Q: The target is a T9SS type A sorting domain-containing protein from a Chitinophagaceae bacterium, and the binder is a nanobody.

The target sequence is: MKKKTSLFFLVLLISATSLLAQTKSPEKIELPADVSIINAQLDVFKSNVYNHVQLTDLDVEKFDKISITNKQGTVLIKKTVNTPIANMDLSQLEDGVYLLGLWSSTNMREKIIKFIIRR

The starting nanobody is: QVQLVESGGGLVQPGGSLRLSCAASGFTFGATLMGWYRQAPGKQRELVARFLNDFYEGYADSVKGRFTISGDNAKNTVYLQMNSLKPEDTAVYYCNALDYLAVSGSNADDYWGQGTQVTVSS

The two are predicted to dock like this:
């Protein structure tokens, strides 16, 4: 990079994008024990060293299926659970926006969590 | 701009069948949670079925075993196959889409069709 104030203008455009990223520290992908995200204002960030996620305290009477979906609608991870612990390998997911879904096969109950992978 | 257009309603005898369609445009179909609601005169709107393409189907107890929700990604269309219809199924049926990816801050956007009338009577 040389050198000049007009390159500073291009850096400022990059910095505006980076400023949005910089307002959020890298975050772990963790779920509170009883998460509801009907109000989808919560963003979760994952650092690029985070290869596995363990969900614990799953209420298997309420939720027996887990999904991770990319923003194109592709279900990338499908898991049926019957214990309160689920392990997911996220190492193959590219940077981007994802949806974590908890689902019930016996009633119309779901919880959806939006999260972001940024490395 | 999201648009949902329902079709397939009509008059049918008890025990008959109808297939409702909801053609969707303006969003990525596979990442959108689709649903059918119904509202009879003087009653609250109630959820009938939920659908996430190729993964999840859910039904209200009153319609389990009689109604089937499905989708066609190529046509961006969700269907409700209604069999063994009863007079209590008479209602306006609405298609609904909930788009979690379009959320900007505090709002979960949901979208509604205009509704299609289903009447079950002799």
């Amino acid at each position: 990079m040389k050198k000049k104030t007009s390159l500073f203008f291009l850096v400022l455009l990059i910095s505006a994008t980076s400023l949005l990223a910089q307002t959020k520290s890298p975050e772990k992908i963790e779920l509170p024990a009883d998460v509801s995200i009907i109000n989808a204002q919560l963003d979760v960030f994952k650092s690029n060293v985070y290869n596995h996620v363990q969900l614990t305290d799953l209420d298997v009477e309420k939720f027996d299926k887990i999904s991770i979906t990319n923003k194109q609608g592709t279900v990338l991870i499908k898991k049926t659970v019957n214990t309160p612990i689920a392990n997911m390998d996220l190492s193959q997911l590219e940077d981007g926006v994802y949806l974590l879904g908890l689902w019930s096969s016996t009633n119309m109950r779901e919880k959806i969590i939006k999260f972001i992978i940024r490395r | 701009q999201v648009q949902l257009v329902e079709s397939g309603g009509g008059l049918v005898q008890p025990g008959g069948s109808l297939r409702l369609s909801c053609a969707a445009s303006g969003f990525t179909f596979g990442a959108t949670l689709m649903g059918w609601y119904r509202q009879a005169p003087g009653k609250q709107r109630e959820l009938v079925a939920r659908f996430l393409n190729d993964f999840y189907e859910g039904y209200a107890d009153s319609v389990k075993g009689r109604f089937t929700i499905s989708g066609d990604n190529a046509k961006n269309t969700v269907y409700l196959q209604m069999n063994s219809l009863k007079p209590e199924d008479t209602a306006v049926y609405y298609c609904n889409a909930l788009d979690y990816l379009a959320v900007s801050g505090s709002n979960a956007d949901d979208y509604w069709g205009q509704g299609t009338q289903v009447t079950v009577s002799s």

Where is the site?

A: It spans strands bearing target residues T69, L99, W103, E110, I112 and K114, plus the loops around K71 and M108. Numbering runs sequentially along each chain, not by an antibody scheme. Every structure and binding effect described here is a computational prediction, not a measurement.

Q: Call the best design so far the baseline. How does the first trial, V103→G in the nanobody's CDR3, fare?

A: It ranks higher and becomes the baseline. Valine only grazes target K114, whereas glycine makes a backbone hydrogen bond to it, and the pose shifts. Removing the branched side chain probably helps the backbone turn toward the target.

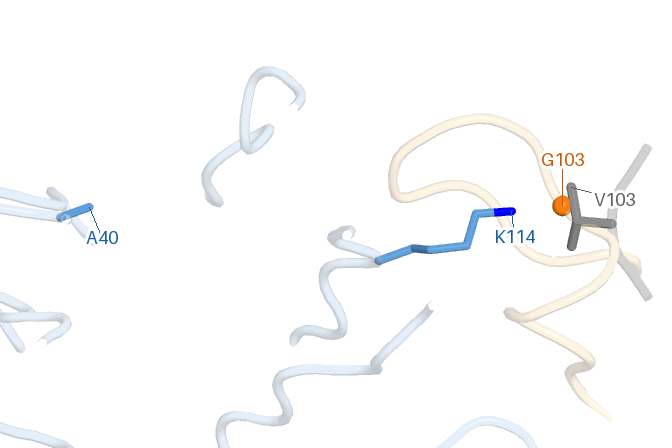
V103→G beside target A40 and K114, with old side chains gray, new ones orange and target residues blue in these close-ups. Throughout, dashed lines are the polar contacts of just the one model drawn; the description keeps to bonds found in a majority of the models.

Q: What about G58→L in CDR2?

A: That ranks lower. Glycine scarcely reaches target M108, while leucine rests against T106, N107 and M108. However, the pose shifts and nanobody K64 loses its hydrogen bond to the target T106 backbone, suggesting that the bulk disturbs the fit.

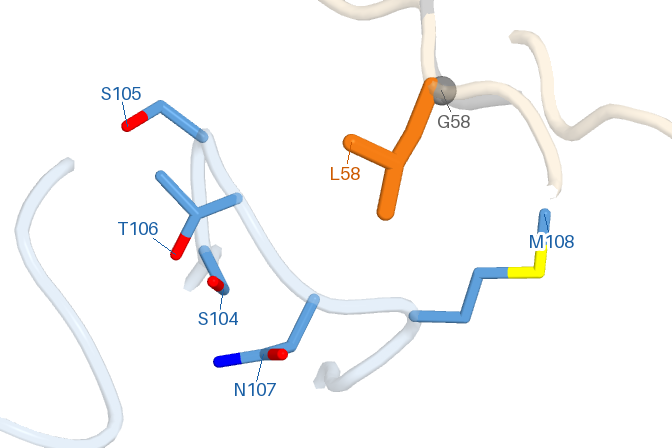
G58→L near target T106, N107 and M108, with the old binder laid onto the new pose.

Q: And N107→T in the nanobody's CDR3?

A: The ranking is about the same, so the baseline stays. Neither side chain holds a steady contact. A backbone hydrogen bond appears between nanobody G105 and target K114, without evident benefit.

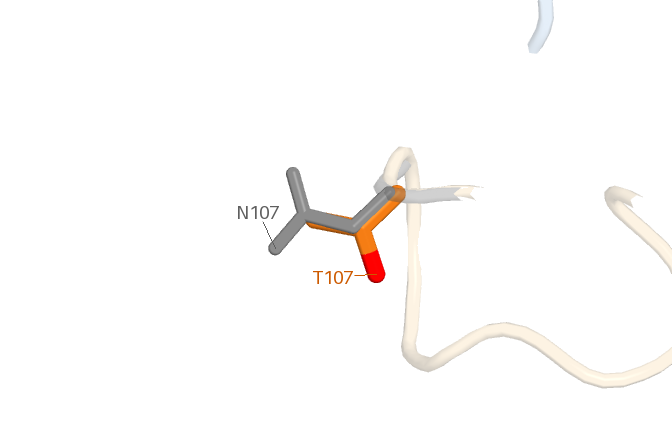
N107→T, with the old binder overlaid on the new pose and no target residue close enough to draw.

Q: What comes of pairing A31→V in CDR1 with S106→L in CDR3?

A: The pair ranks lower. Glancing contacts become firmer, with valine against target T69, G73 and L99, and leucine against target I113. Nanobody G30 gains a backbone hydrogen bond with target K71, but nanobody T28 leaves target Q72. The extra bulk may unsettle CDR1, though neither substitution can be blamed alone.

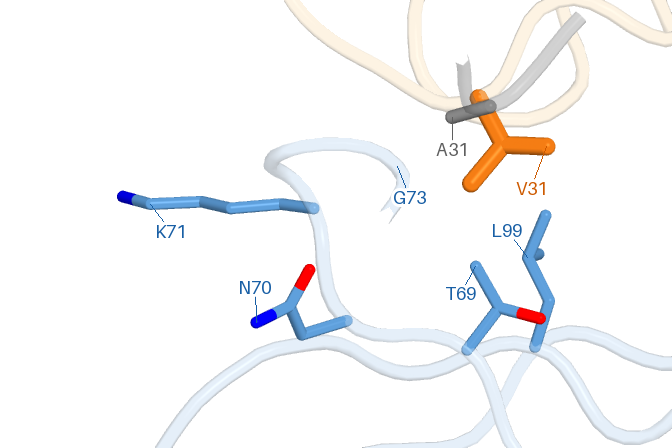
A31→V among target T69, N70, K71, G73 and L99.

Q: How do L52→G in CDR2 and A102→P in CDR3 do?

A: They rank far lower. Glycine gives up leucine's packing against target W103, while proline skims target K114 much as alanine does. Lost hydrophobic contact with the tryptophan is a plausible cause, but proline may also constrain CDR3.

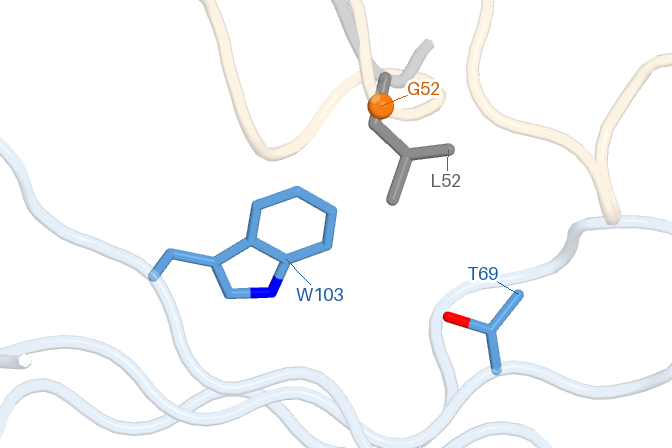
L52→G beside target T69 and W103.

Q: Suppose CDR3 takes L101→Q, G103→E and G105→Y together?

A: This design ranks lower. Glutamine loses leucine's packing against target K71 and L99, and both positions 101 and 103 lose backbone hydrogen bonds to target K114, which the tyrosine only brushes. The pose shifts, and nanobody T28 and L33 part from target Q72 and E110, respectively. The polar replacements may suit this stretch poorly, but their effects cannot be separated.

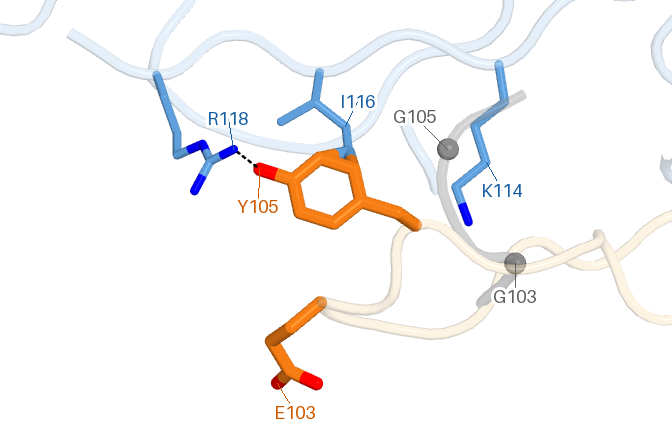
G105→Y and G103→E near target K114, I116 and R118, with the old binder laid onto the new pose.

Q: What does D54→P in CDR2 do?

A: It ranks lower. Aspartate's backbone hydrogen bond to target K78 disappears, and proline makes no steady contact. Its rigid ring and missing amide hydrogen may suit the loop badly. A new backbone bond between nanobody G105 and target K114 apparently does not compensate.

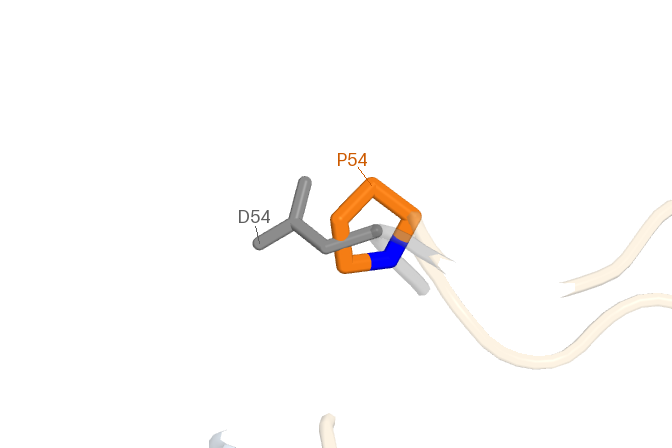
D54→P, with the old binder overlaid on the new pose and no target residue within drawing range.

Q: How about F55→Y and G58→K in CDR2, with Y100→W in CDR3?

A: That trial ranks far lower. In the baseline, F55 lies against target K65, S67, V75, K78 and W103, Y100 covers target L99 and I112, and G58 grazes target M108. The variant cannot be placed reliably, so its contacts are unknown. All three residues grow, making crowding one possible cause.

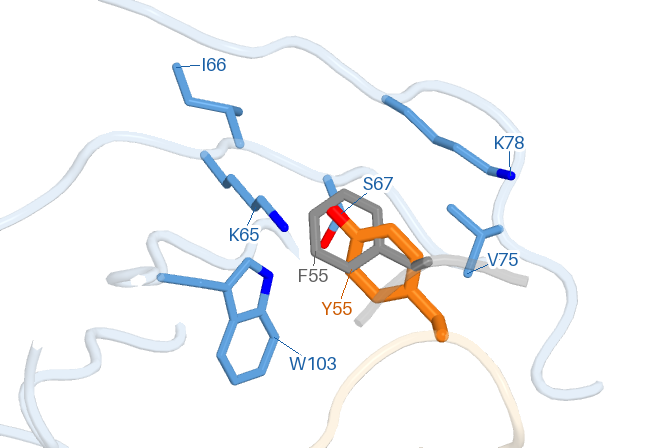
F55→Y with target K65, I66, S67, V75, K78 and W103.

Q: And Y100→E alone?

A: It also ranks far lower, and no dependable pose emerges. Tyrosine offers a broad ring to hydrophobic target L99 and I112, and a charged glutamate is probably a poor partner for them.

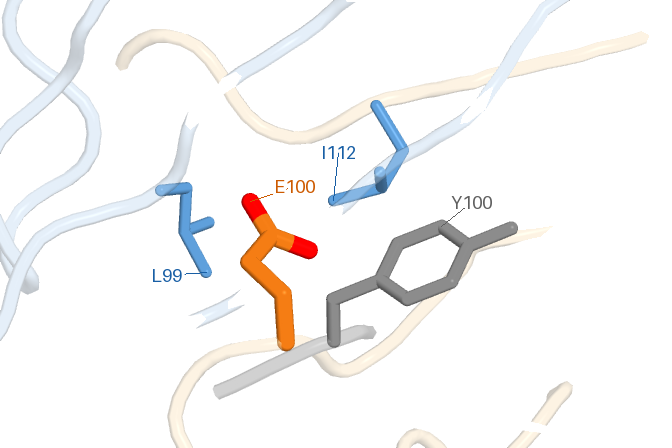
Y100→E with target L99 and I112.

Q: What happens with T28→I in CDR1?

A: The ranking hardly moves, and threonine stays. Both side chains sit against target Q72, so either branched residue seems adequate.

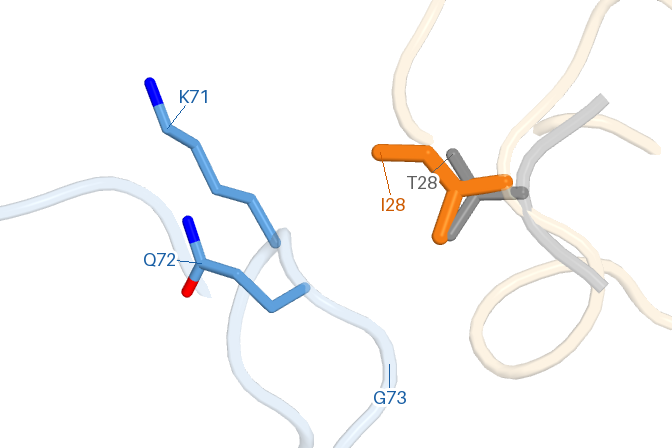
T28→I beside target K71, Q72 and G73.

Q: What about L52→F in CDR2 with A102→G in CDR3?

A: This pair ranks far higher, and both join V103→G in the baseline. Phenylalanine keeps the contact with target W103 and adds T69, while glycine drops alanine's faint touch on target K114. Nanobody L33 also gains target I112, and nanobody N53 gains target V75. An aromatic ring plausibly fills the space beside W103 better, which fits the earlier decline with glycine at 52. Both trials also alter position 102, however, so the credit remains shared.

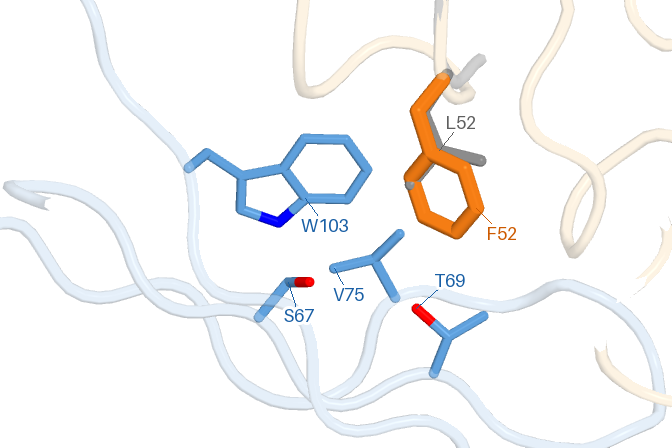
L52→F among target S67, T69, V75 and W103.

Q: How does S106→G in CDR3 compare with that baseline?

A: It comes out about level and is not kept. Serine only skims target D34 and I112, and glycine has no steady contact, so little seems to be at stake.

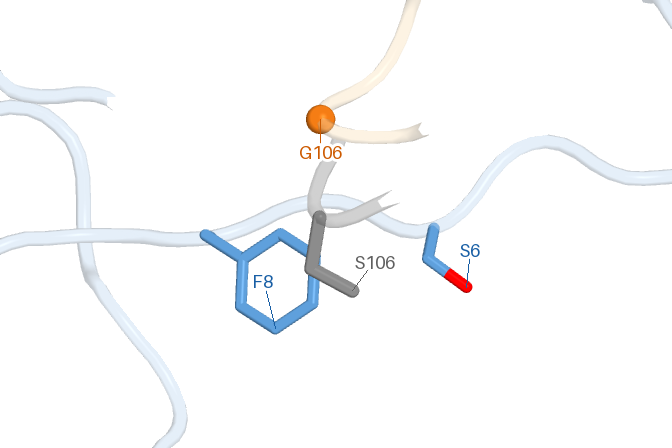
S106→G with target S6 and F8, the old binder laid onto the new pose.

Q: And D54→E in CDR2?

A: The rank is essentially unchanged, and aspartate stays. In this baseline it has no stable target contact, and the longer glutamate, with the same charge, finds none either.

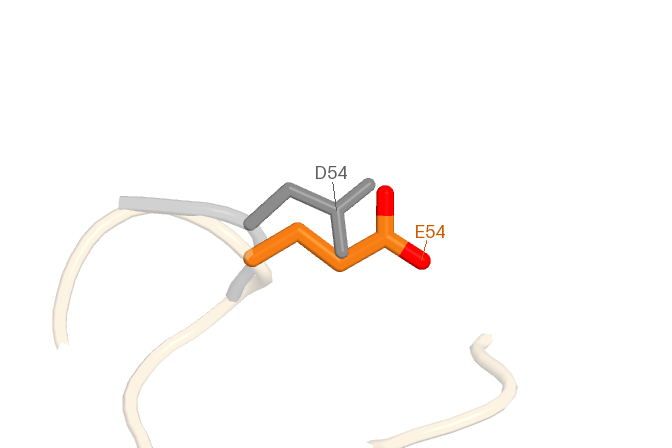
D54→E, with no target residue near enough to show.

Q: What if D54→E, S106→G and N107→T are combined?

A: Together they roughly tie with the baseline, which stands. Nanobody positions 54 and 107 still lack steady contacts, and 106 still grazes target I112. Nanobody F55 loses its contact with target I66 at no clear cost.

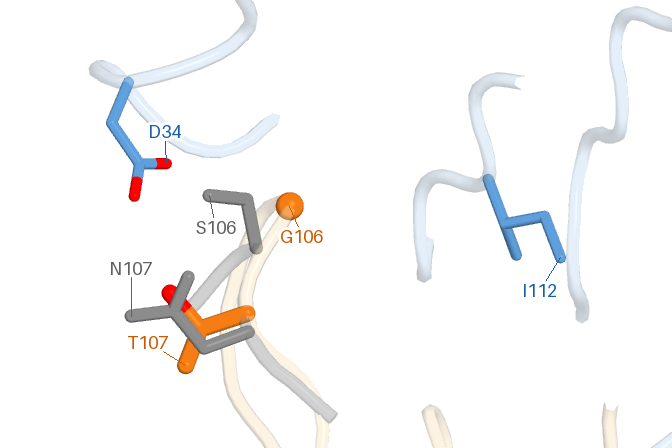
S106→G and N107→T with target D34 and I112.

Q: How do R50→K and Y56→F in CDR2 fare?

A: They rank about the same and are not carried forward. Arginine rests on target M108, whereas lysine hydrogen-bonds to that residue's backbone and forms a salt bridge with target E110. Phenylalanine keeps target W103 and lies against S104, but loses tyrosine's hydrogen bonds to the target S104 and N107 backbones. The bond from nanobody K64 to target T106 also goes. Gains and losses may cancel.

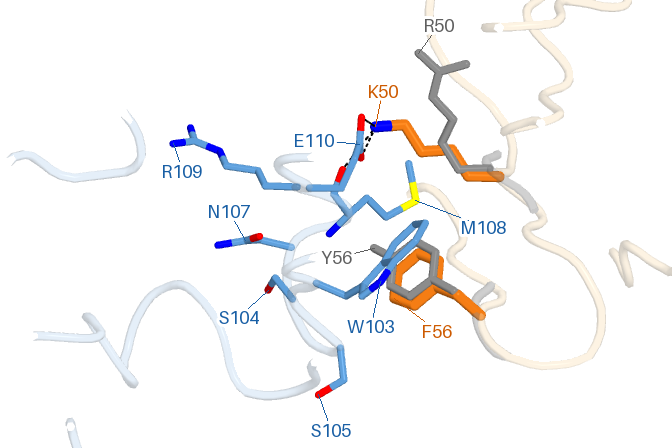
Y56→F and R50→K with target residues including W103, S104, N107, M108 and E110.

Q: What follows from G105→Y, S106→G and D109→Q in CDR3?

A: The design ranks higher, and all three enter the baseline. Where G105 merely brushes target K114, tyrosine packs against target F45. G106 lightly touches target V44 and F45, and position 109 has no steady contact before or after. Nanobody L33 loses target I112, F55 loses target V75, and L101 loses its backbone bond to target K114.

The aromatic pairing may outweigh those losses, though no trial isolates it. G105→Y also appears in the earlier, lower-ranking CDR3 triple, where it does not reach F45, so any benefit seems to depend on the surrounding sequence.

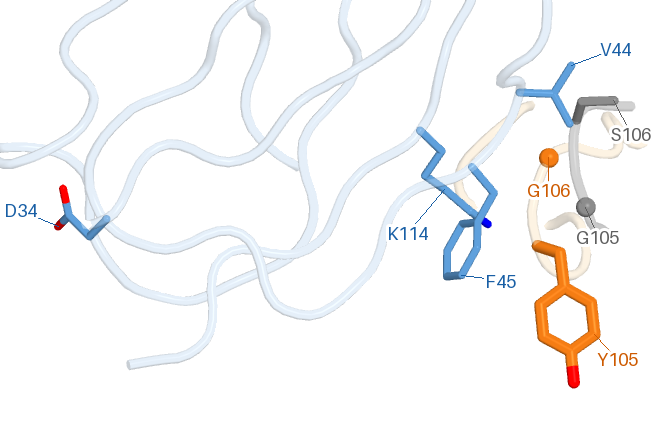
S106→G and G105→Y with target D34, V44, F45 and K114.

Q: What does F55→G in CDR2 do?

A: It ranks far lower. Phenylalanine lies across target K65, I66, S67, K78 and W103, with a backbone hydrogen bond to K65, and glycine retains none of this. The pose shifts, nanobody N53 leaves target V75, and nanobody Y56 and Y100 lose hydrogen bonds to target S104 and K114, respectively. Such widespread losses suggest that the ring anchors the interface.

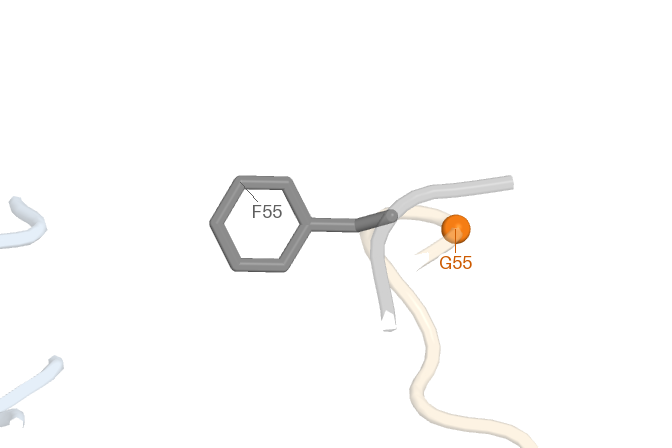
F55→G, with the old binder laid onto the new pose and no target residue close enough to draw.

Q: Which design is best overall?

A: The one carrying L52→F, A102→G, V103→G, G105→Y, S106→G and D109→Q. It ranks far higher than the start, and its interface is predicted with confidence.

Its sequence is: QVQLVESGGGLVQPGGSLRLSCAASGFTFGATLMGWYRQAPGKQRELVARFFNDFYEGYADSVKGRFTISGDNAKNTVYLQMNSLKPEDTAVYYCNALDYLGGSYGNAQDYWGQGTQVTVSS

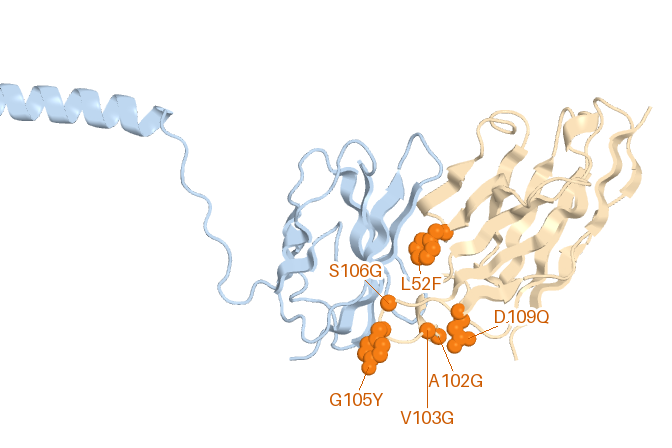
The whole final complex, with the target pale blue, the binder pale orange and side chains that differ from the start as orange spheres.

Q: So what does this target want from a binder?

A: The predictions favor hydrophobic and aromatic cover over two patches. Target W103 is surrounded by nanobody L33, F52, F55 and Y56, while target L99 and I112 meet Y100, with L101 also on L99. Single substitutions support F55 and Y100 most directly. In CDR3, the predictions favor glycine at 103, with its backbone bonded to target K114, and, less certainly, tyrosine at 105 against target F45.

Polar contacts complete the modelled interface. Nanobody R50 pairs with target E110, and nanobody T28, N53, Y56 and K64 hydrogen-bond to the target backbone, although similarly shaped replacements at 28, 50 and 56 are tolerated.

The predictions argue against stripping the ring from nanobody position 55, or placing glutamate at 100, proline at 54 or leucine at 58. Glycine at 52, proline at 102 and polar replacements at 101 and 103 are suspect too, though seen only in combinations. Added contact is not favored in itself: extra bulk at 58, or at 31 and 106 together, touches more of the target yet ranks lower.